# A minibinder against SsrA-binding protein

The starting design is a helical minibinder of 74 residues, set against SsrA-binding protein from Bacteria candidate phyla.

Target sequence: MKKLVNKNRRAFYDYEIGDRYEAGMSLFGSEIKSIREGRVTLRGSFISIQGGEAFWKSGLIQPWEHMKQGTGHEDRRDRKLLLHKKELKKIIKAMDERGATIVPLALVLVRGRAKLQIAIAKGKKQYDKRHDLKEKDVKRRELAGSIRL

Starting binder: PSGLTEGESEHIISLAVEFAKSFKPDIPEKYVRLIRRLLERRMRRLKGSGLYTRDQIADIIFESAFDILMAILQ

Folding the sequences together gives this model.
């Protein structure tokens, strides 16, 4: 069973979400404690490939409450993602394609272990976002019309 | 007070359904319709309460979508 710790709601507004992966992470013990307390922000973070490995960059894990000392970059340090080789290969191939990026969608706990839900994604244009709202209304009208025929 | 229009409310629900489907892309359509119906009901209650901002409602609806999906998968 998965427990939702946090989500990147903005990603679903800004991107068309493609293939999805669940990645493990290399974390410090203090980071695990902060994650369990929900002290995580995904918005504005991204995935980068460096040296054939995937990293969650600019993800915020706030200091654990009892260890707070001005530690800016520890909060947003790069965190190595643990993915199967086949998955990483697909992600790297998708990033080599024009217009694809890899975005974090959610942080979940699976049997007490933190996993980052990531996806291959392409940016939406403003026209596409407006069409999403209108398309729902148009589809309902078209369906109703078809049924009457 | 949220200030959500009907179109904005429907958009939030549709994105929350997409969020839930990101965890189980092959979920049968009947369950997608169930999730949507339950989210519509919750949206009405949240808006009617007057207690929540737009961002709070969107967060609750996304979290509800995940929780409903987990219940279906049990």
């Amino acid at each position: 069973m998965k427990k939702l710790v946090n989500k990147n709601r903005r990603a679903f507004y800004d991107y068309e979400i493609g293939d999805r992966y669940e990645a493990g992470m290399s974390l410090f013990g203090s980071e695990i404690k902060s994650i369990r307390e929900g002290r995580v922000t995904l918005r504005g973070s991204f995935i980068s490939i460096q040296g054939g490995e995937a990293f969650w960059k600019s993800g915020l894990i706030q200091p654990w409450e009892h260890m707070k000392q001005g530690t800016g970059h520890e909060d947003r340090r790069d965190r190595k993602l643990l993915l199967h080789k086949k998955e990483l290969k697909k992600i790297i191939k998708a990033m080599d394609e024009r217009g694809a990026t890899i975005v974090p969608l959610a942080l979940v706990l699976v049997r007490g272990r933190a996993k980052l839900q990531i996806a291959i994604a392409k940016g939406k244009k403003q026209y596409d976002k407006r069409h999403d709202l209108k398309e729902k209304d148009v589809k309902r009208r078209e369906l109703a019309g078809s049924i009457r025929l | 007070p949220s200030g959500l229009t009907e179109g904005e409310s429907e958009h939030i629900i549709s994105l929350a359904v997409e969020f839930a489907k990101s965890f189980k892309p092959d979920i049968p359509e009947k369950y997608v319709r169930l999730i949507r119906r339950l989210l519509e009901r919750r949206m009405r209650r949240l808006k009617g309460s007057g207690l929540y901002t737009r961002d709070q409602i969107a967060d609750i609806i996304f979290e509800s979508a995940f929780d409903i999906l987990m219940a279906i998968l049990q």

The binder docks through its first and third helices. On helix 1, His11, Leu15, Phe19 and Phe23 cover a stretch of the target running from Tyr13 and Phe12 to Ala106 and Val108. On helix 3, Asp55, Asp59 and Glu63 form salt bridges with the target's Arg9 or Lys7, while Phe62 and Phe66 add packing.

None of these binders has been made or assayed, so all structures and outcomes are predictions. Each mutant is compared with the baseline, the best design up to that point.

## The central phenylalanines and their neighbors

The first mutant, Phe19 to Glu with Asp55 to Glu, scores far below the baseline. Binder Phe19 lies against target Leu4, Lys7, Phe12 and Ala106, and Asp55 pairs with target Arg9. The mutant has no reliable docked position. Asp55 to Glu preserves the charge, so placing a carboxylate in the largely nonpolar site at 19 is the likelier problem.

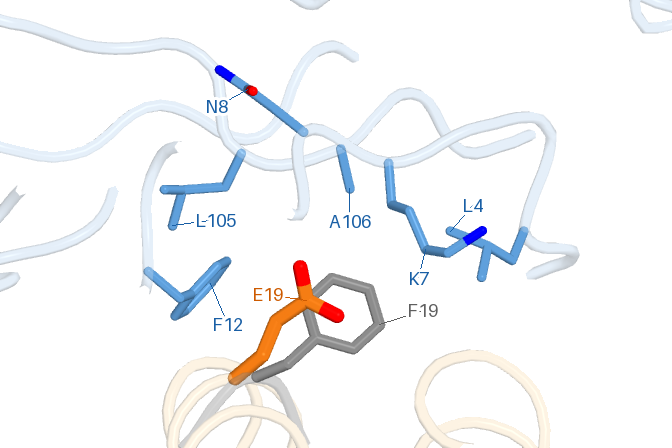
Phe19 to Glu on the earlier pose, near target Leu4, Lys7, Phe12 and Ala106, with the old side chain gray, the new one orange and target residues blue. Each close-up shows one of several predicted models, with close polar atoms joined by dashes; only those that persist from model to model count as bonds in the text.

Glu18 to Arg with Phe19 to Tyr also scores far below the baseline, and its placement is uncertain. Binder Glu18 only grazes target Phe12. Tyrosine keeps the ring at 19 but may bury a hydroxyl without a partner, while arginine brings positive charge toward an already basic target.

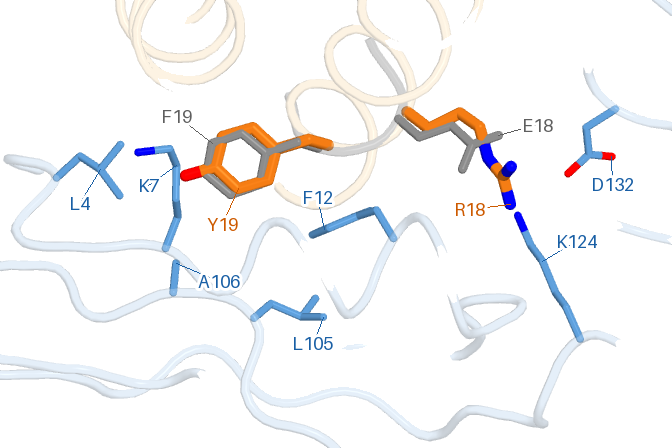
Phe19 to Tyr and Glu18 to Arg on the earlier pose, with target Leu4, Phe12, Ala106 and Lys124.

Pairing Phe19 to Leu with Asp59 to Trp gives a score far below the baseline. No dependable complex emerges. Leucine may underfill the space of the ring, and tryptophan cannot replace the salt bridges from binder Asp59 to target Lys7 and Arg9.

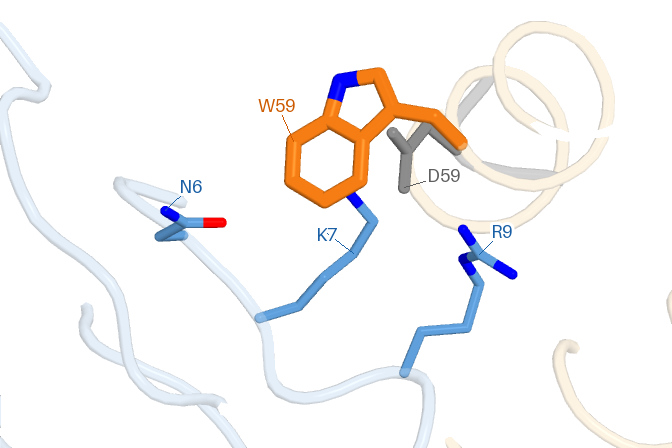
Asp59 to Trp on the earlier pose, beside target Lys7 and Arg9.

With Glu18 to Lys and Phe62 to Met, the design scores far below the baseline and has no clear binding mode. Binder Phe62 rests on target Lys7, Arg9 and Phe12. A flat ring suits those long side chains and the neighboring aromatic, perhaps better than flexible methionine does, though the charge reversal at 18 could also matter.

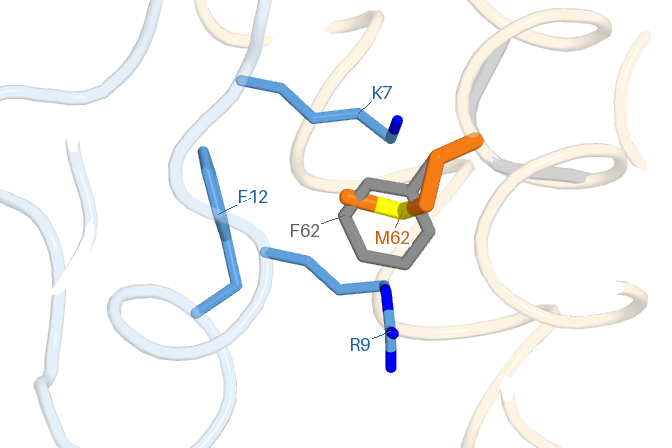
Phe62 to Met on the earlier pose, among target Lys7, Arg9 and Phe12.

Phe19 to Asn plus Phe62 to Leu scores far below the baseline. Both binder rings that meet target Lys7 and Phe12 give way to smaller side chains, one of them polar. That loss of nonpolar surface probably explains why the mutant cannot be placed with confidence.

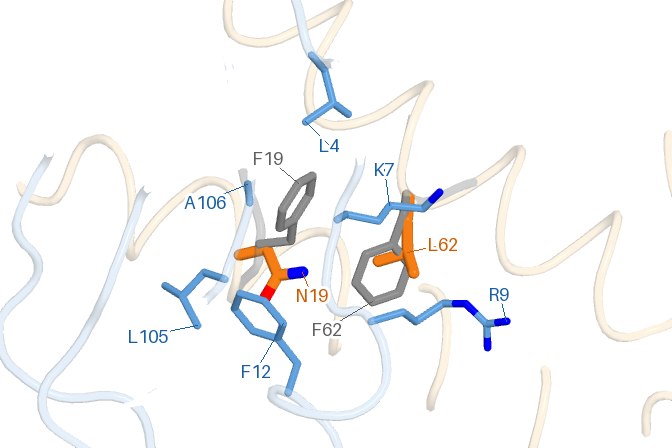
Phe19 to Asn and Phe62 to Leu on the earlier pose, with target Leu4, Lys7, Arg9 and Phe12.

## The edge near the target's N-terminus

Glu63 to Gln together with Phe66 to Leu scores far below the baseline, leaving the docking unresolved. Neutral glutamine gives up the salt bridge from binder Glu63 to target Lys7. Leucine offers less surface than Phe66 for covering target Lys2, Lys3 and Leu4.

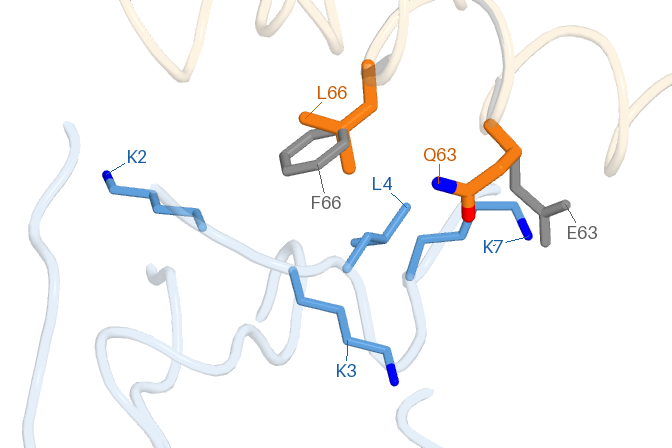
Phe66 to Leu and Glu63 to Gln on the earlier pose, alongside target Lys2, Lys3, Leu4 and Lys7.

The mutant combining Phe23 to Leu and Phe66 to Thr scores far below the baseline too. Binder Phe23 sits over target Ala106, Val108 and Gln117. No trustworthy pose remains, plausibly because shrinking both rings loosens the packing on the target's strands.

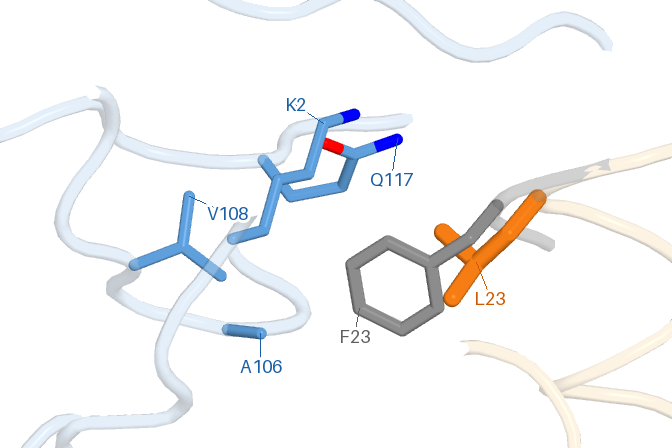
Phe23 to Leu on the earlier pose, near target Ala106, Val108 and Gln117.

## The periphery and Asp59

Glu8 to Asn with Pro25 to Ala scores above the baseline and becomes the new one. Binder position 8 has no stable contact with the target in either form, and loop position 25 just brushes target Arg20 before and after. The binder shifts on the target, but these contacts do not explain the gain.

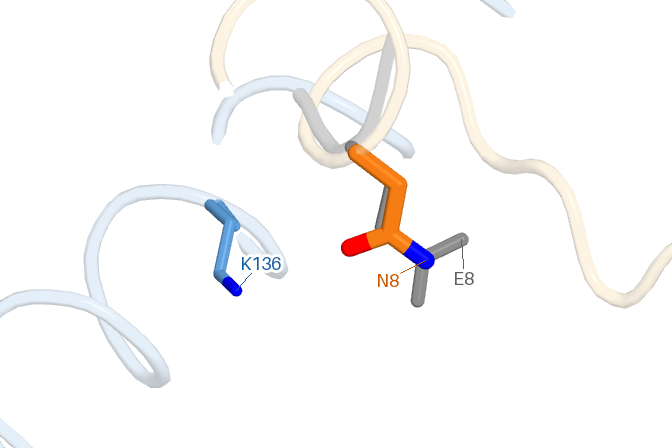
Glu8 to Asn, with the old binder laid onto the new pose and target Lys136 drawn.

On this new baseline, Thr5 to Ile with Asp59 to Arg scores far below, with no credible pose. Binder Thr5 makes no lasting target contact. Suspicion therefore falls on position 59, where a positive side chain replaces the acid that paired with target Lys7 and Arg9.

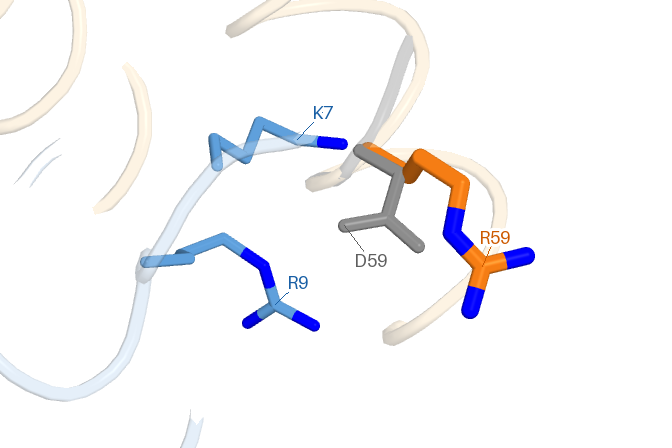
Asp59 to Arg on the earlier pose, facing target Lys7 and Arg9.

Glu10 to Gln with Gln74 to Thr scores level with the baseline and is not kept. Binder position 10 stays clear of steady contact, and position 74 only skims target Met1 with either side chain, so little changes at the interface.

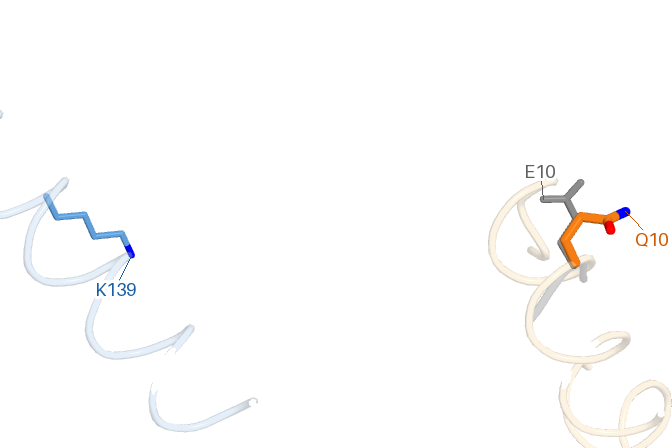
Glu10 to Gln, shown with target Lys139.

Asn8 to Gln plus Asp59 to Gly scores far below the baseline, and the docking becomes unreliable. Binder Asn8 has no steady contact to lose. Glycine at 59, however, removes the salt bridges to target Lys7 and Arg9 and may also destabilize helix 3.

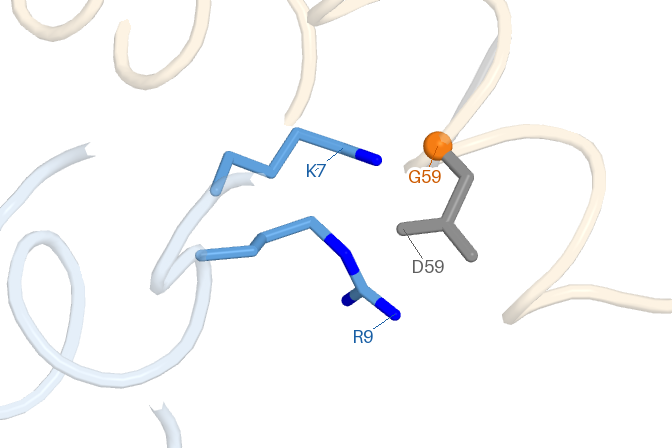
Asp59 to Gly on the earlier pose, next to target Lys7 and Arg9.

## Around target Arg9 and Tyr13

Asn8 to Glu with Ala58 to Asp scores above the baseline, and both substitutions carry forward. Binder Ala58 simply packed against target Arg9. Aspartate keeps that contact, adds a salt bridge to it, and reaches target Tyr13 with packing and a hydrogen bond. The restored Glu8 only grazes target Asp132, so Asp58 is the more plausible source of the gain, though it is not isolated. Binder Glu18 also settles onto target Phe12, and Asp59 moves its packing from target Lys7 to Arg9.

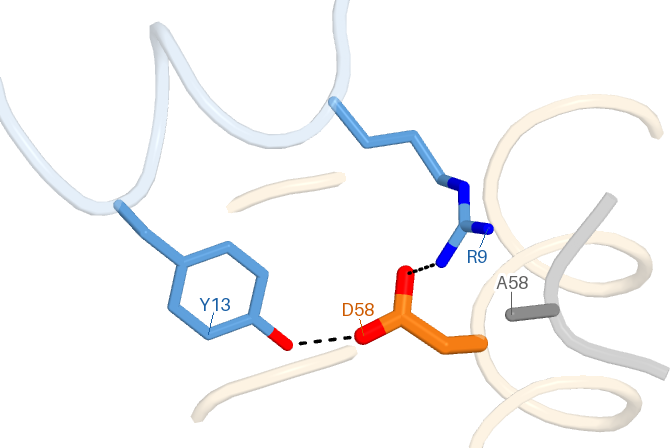
Ala58 to Asp, with target Arg9 and Tyr13.

Asp58 to Ser with Phe62 to Tyr scores far below the updated baseline. Serine hydrogen-bonds to target Arg9 but loses the salt bridge and both interactions with Tyr13. Binder Tyr62 still meets target Lys7, Arg9 and Phe12, yet the pose moves. Binder Ser22 trades packing on target Arg20 for Phe12, while Glu18 and Asp59 lose their packing on target Phe12 and Arg9, respectively. The missing charge, the added hydroxyl or both could be responsible.

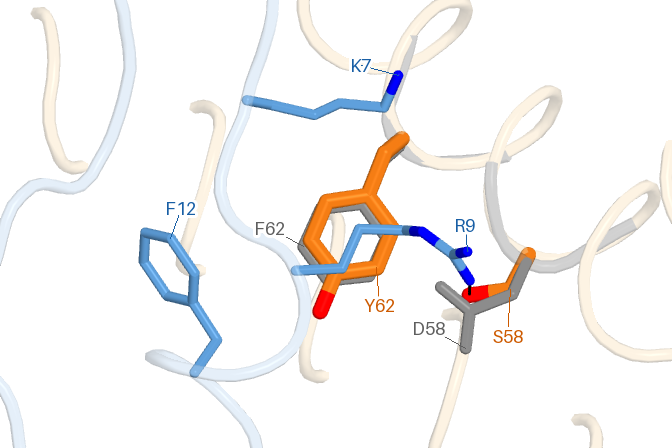
Phe62 to Tyr and Asp58 to Ser, with the old binder laid onto the new pose, near target Lys7, Arg9 and Phe12.

## Along the target's strands

Glu63 to Lys with Phe66 to Tyr scores far below the baseline. By now binder Glu63 only brushes target Leu4 and Lys7, and lysine puts a like charge near the latter. Tyr66 stays on target Leu4 but exchanges packing on Lys2 for a hydrogen bond to its backbone. The pose shifts, and the new bond apparently fails to offset the other changes.

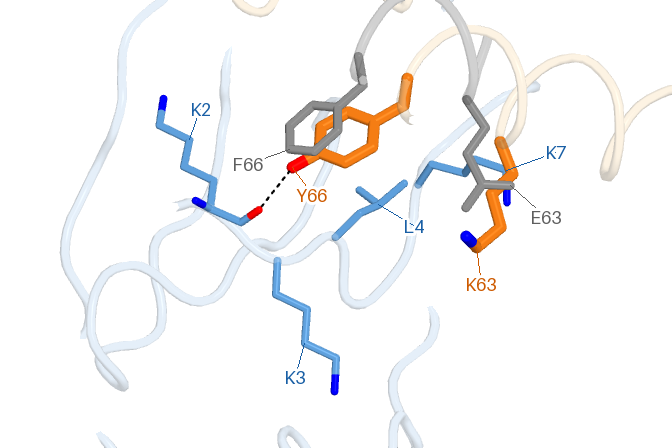
Phe66 to Tyr and Glu63 to Lys, beside target Lys2, Leu4 and Lys7.

Phe23 to Trp combined with Asp55 to Gly scores far below the baseline and yields no convincing complex. Tryptophan may be too bulky where binder Phe23 meets target Ala106 and Gln117, and glycine removes a salt bridge to target Arg9.

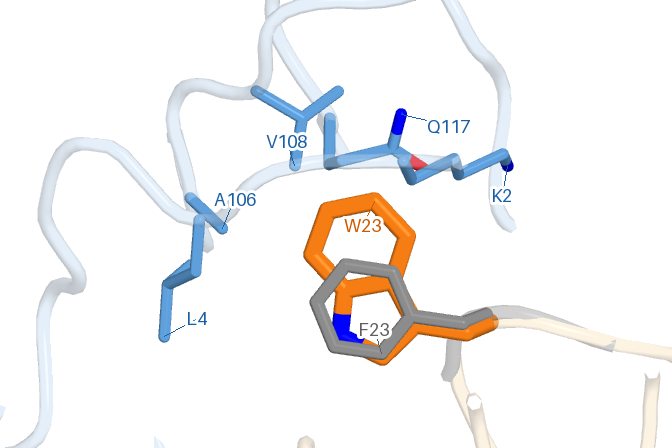
Phe23 to Trp on the earlier pose, near target Ala106, Val108 and Gln117.

Glu8 to Asp with Glu63 to Asp scores about even with the baseline, which stays in place. Binder position 8 loses its faint contact with target Asp132, and Asp63 forms a salt bridge with target Lys7 as the pose shifts. An added ion pair does not necessarily bring a net gain.

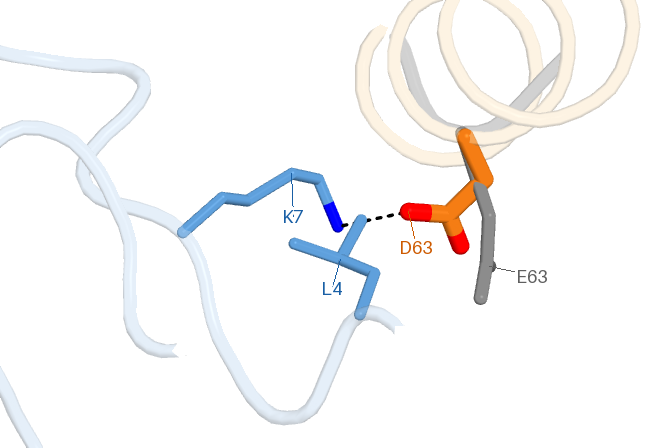
Glu63 to Asp, with target Leu4 and Lys7.

## What the target wants

The best design carries Pro25 to Ala and Ala58 to Asp. It scores far above the start and has a confidently predicted interface.

Final binder: PSGLTEGESEHIISLAVEFAKSFKADIPEKYVRLIRRLLERRMRRLKGSGLYTRDQIDDIIFESAFDILMAILQ

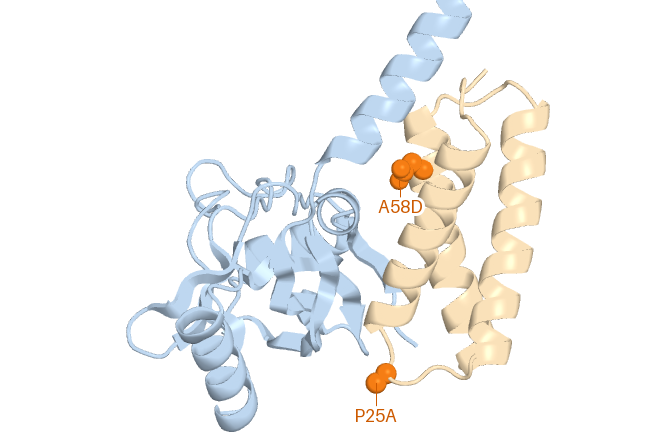
The final complex, with the target pale blue, the binder pale orange and side chains that differ from the start as orange spheres.

The predictions favor phenylalanine at binder positions 19, 23, 62 and 66, covering target Leu4, Phe12, Ala106 and nearby basic side chains. Every mutant that replaces one scores far lower, even with another aromatic, although each also carries a second substitution. Binder His11, Leu15 and Glu18 extend the packing over target Phe12 and Tyr13, and Lys21 and Ser22 make backbone hydrogen bonds with target Arg20.

They also favor aspartates at binder positions 55, 58 and 59 around target Arg9, with Asp58 reaching Tyr13 and Asp59 reaching Lys7. Either acid appears acceptable at 63, and the changes tried at 8, 10 and 74 seem tolerated. For predicted binding, avoid shrinking the rings or making them polar, stripping charge from the aspartate cluster, or turning positive side chains toward this basic face.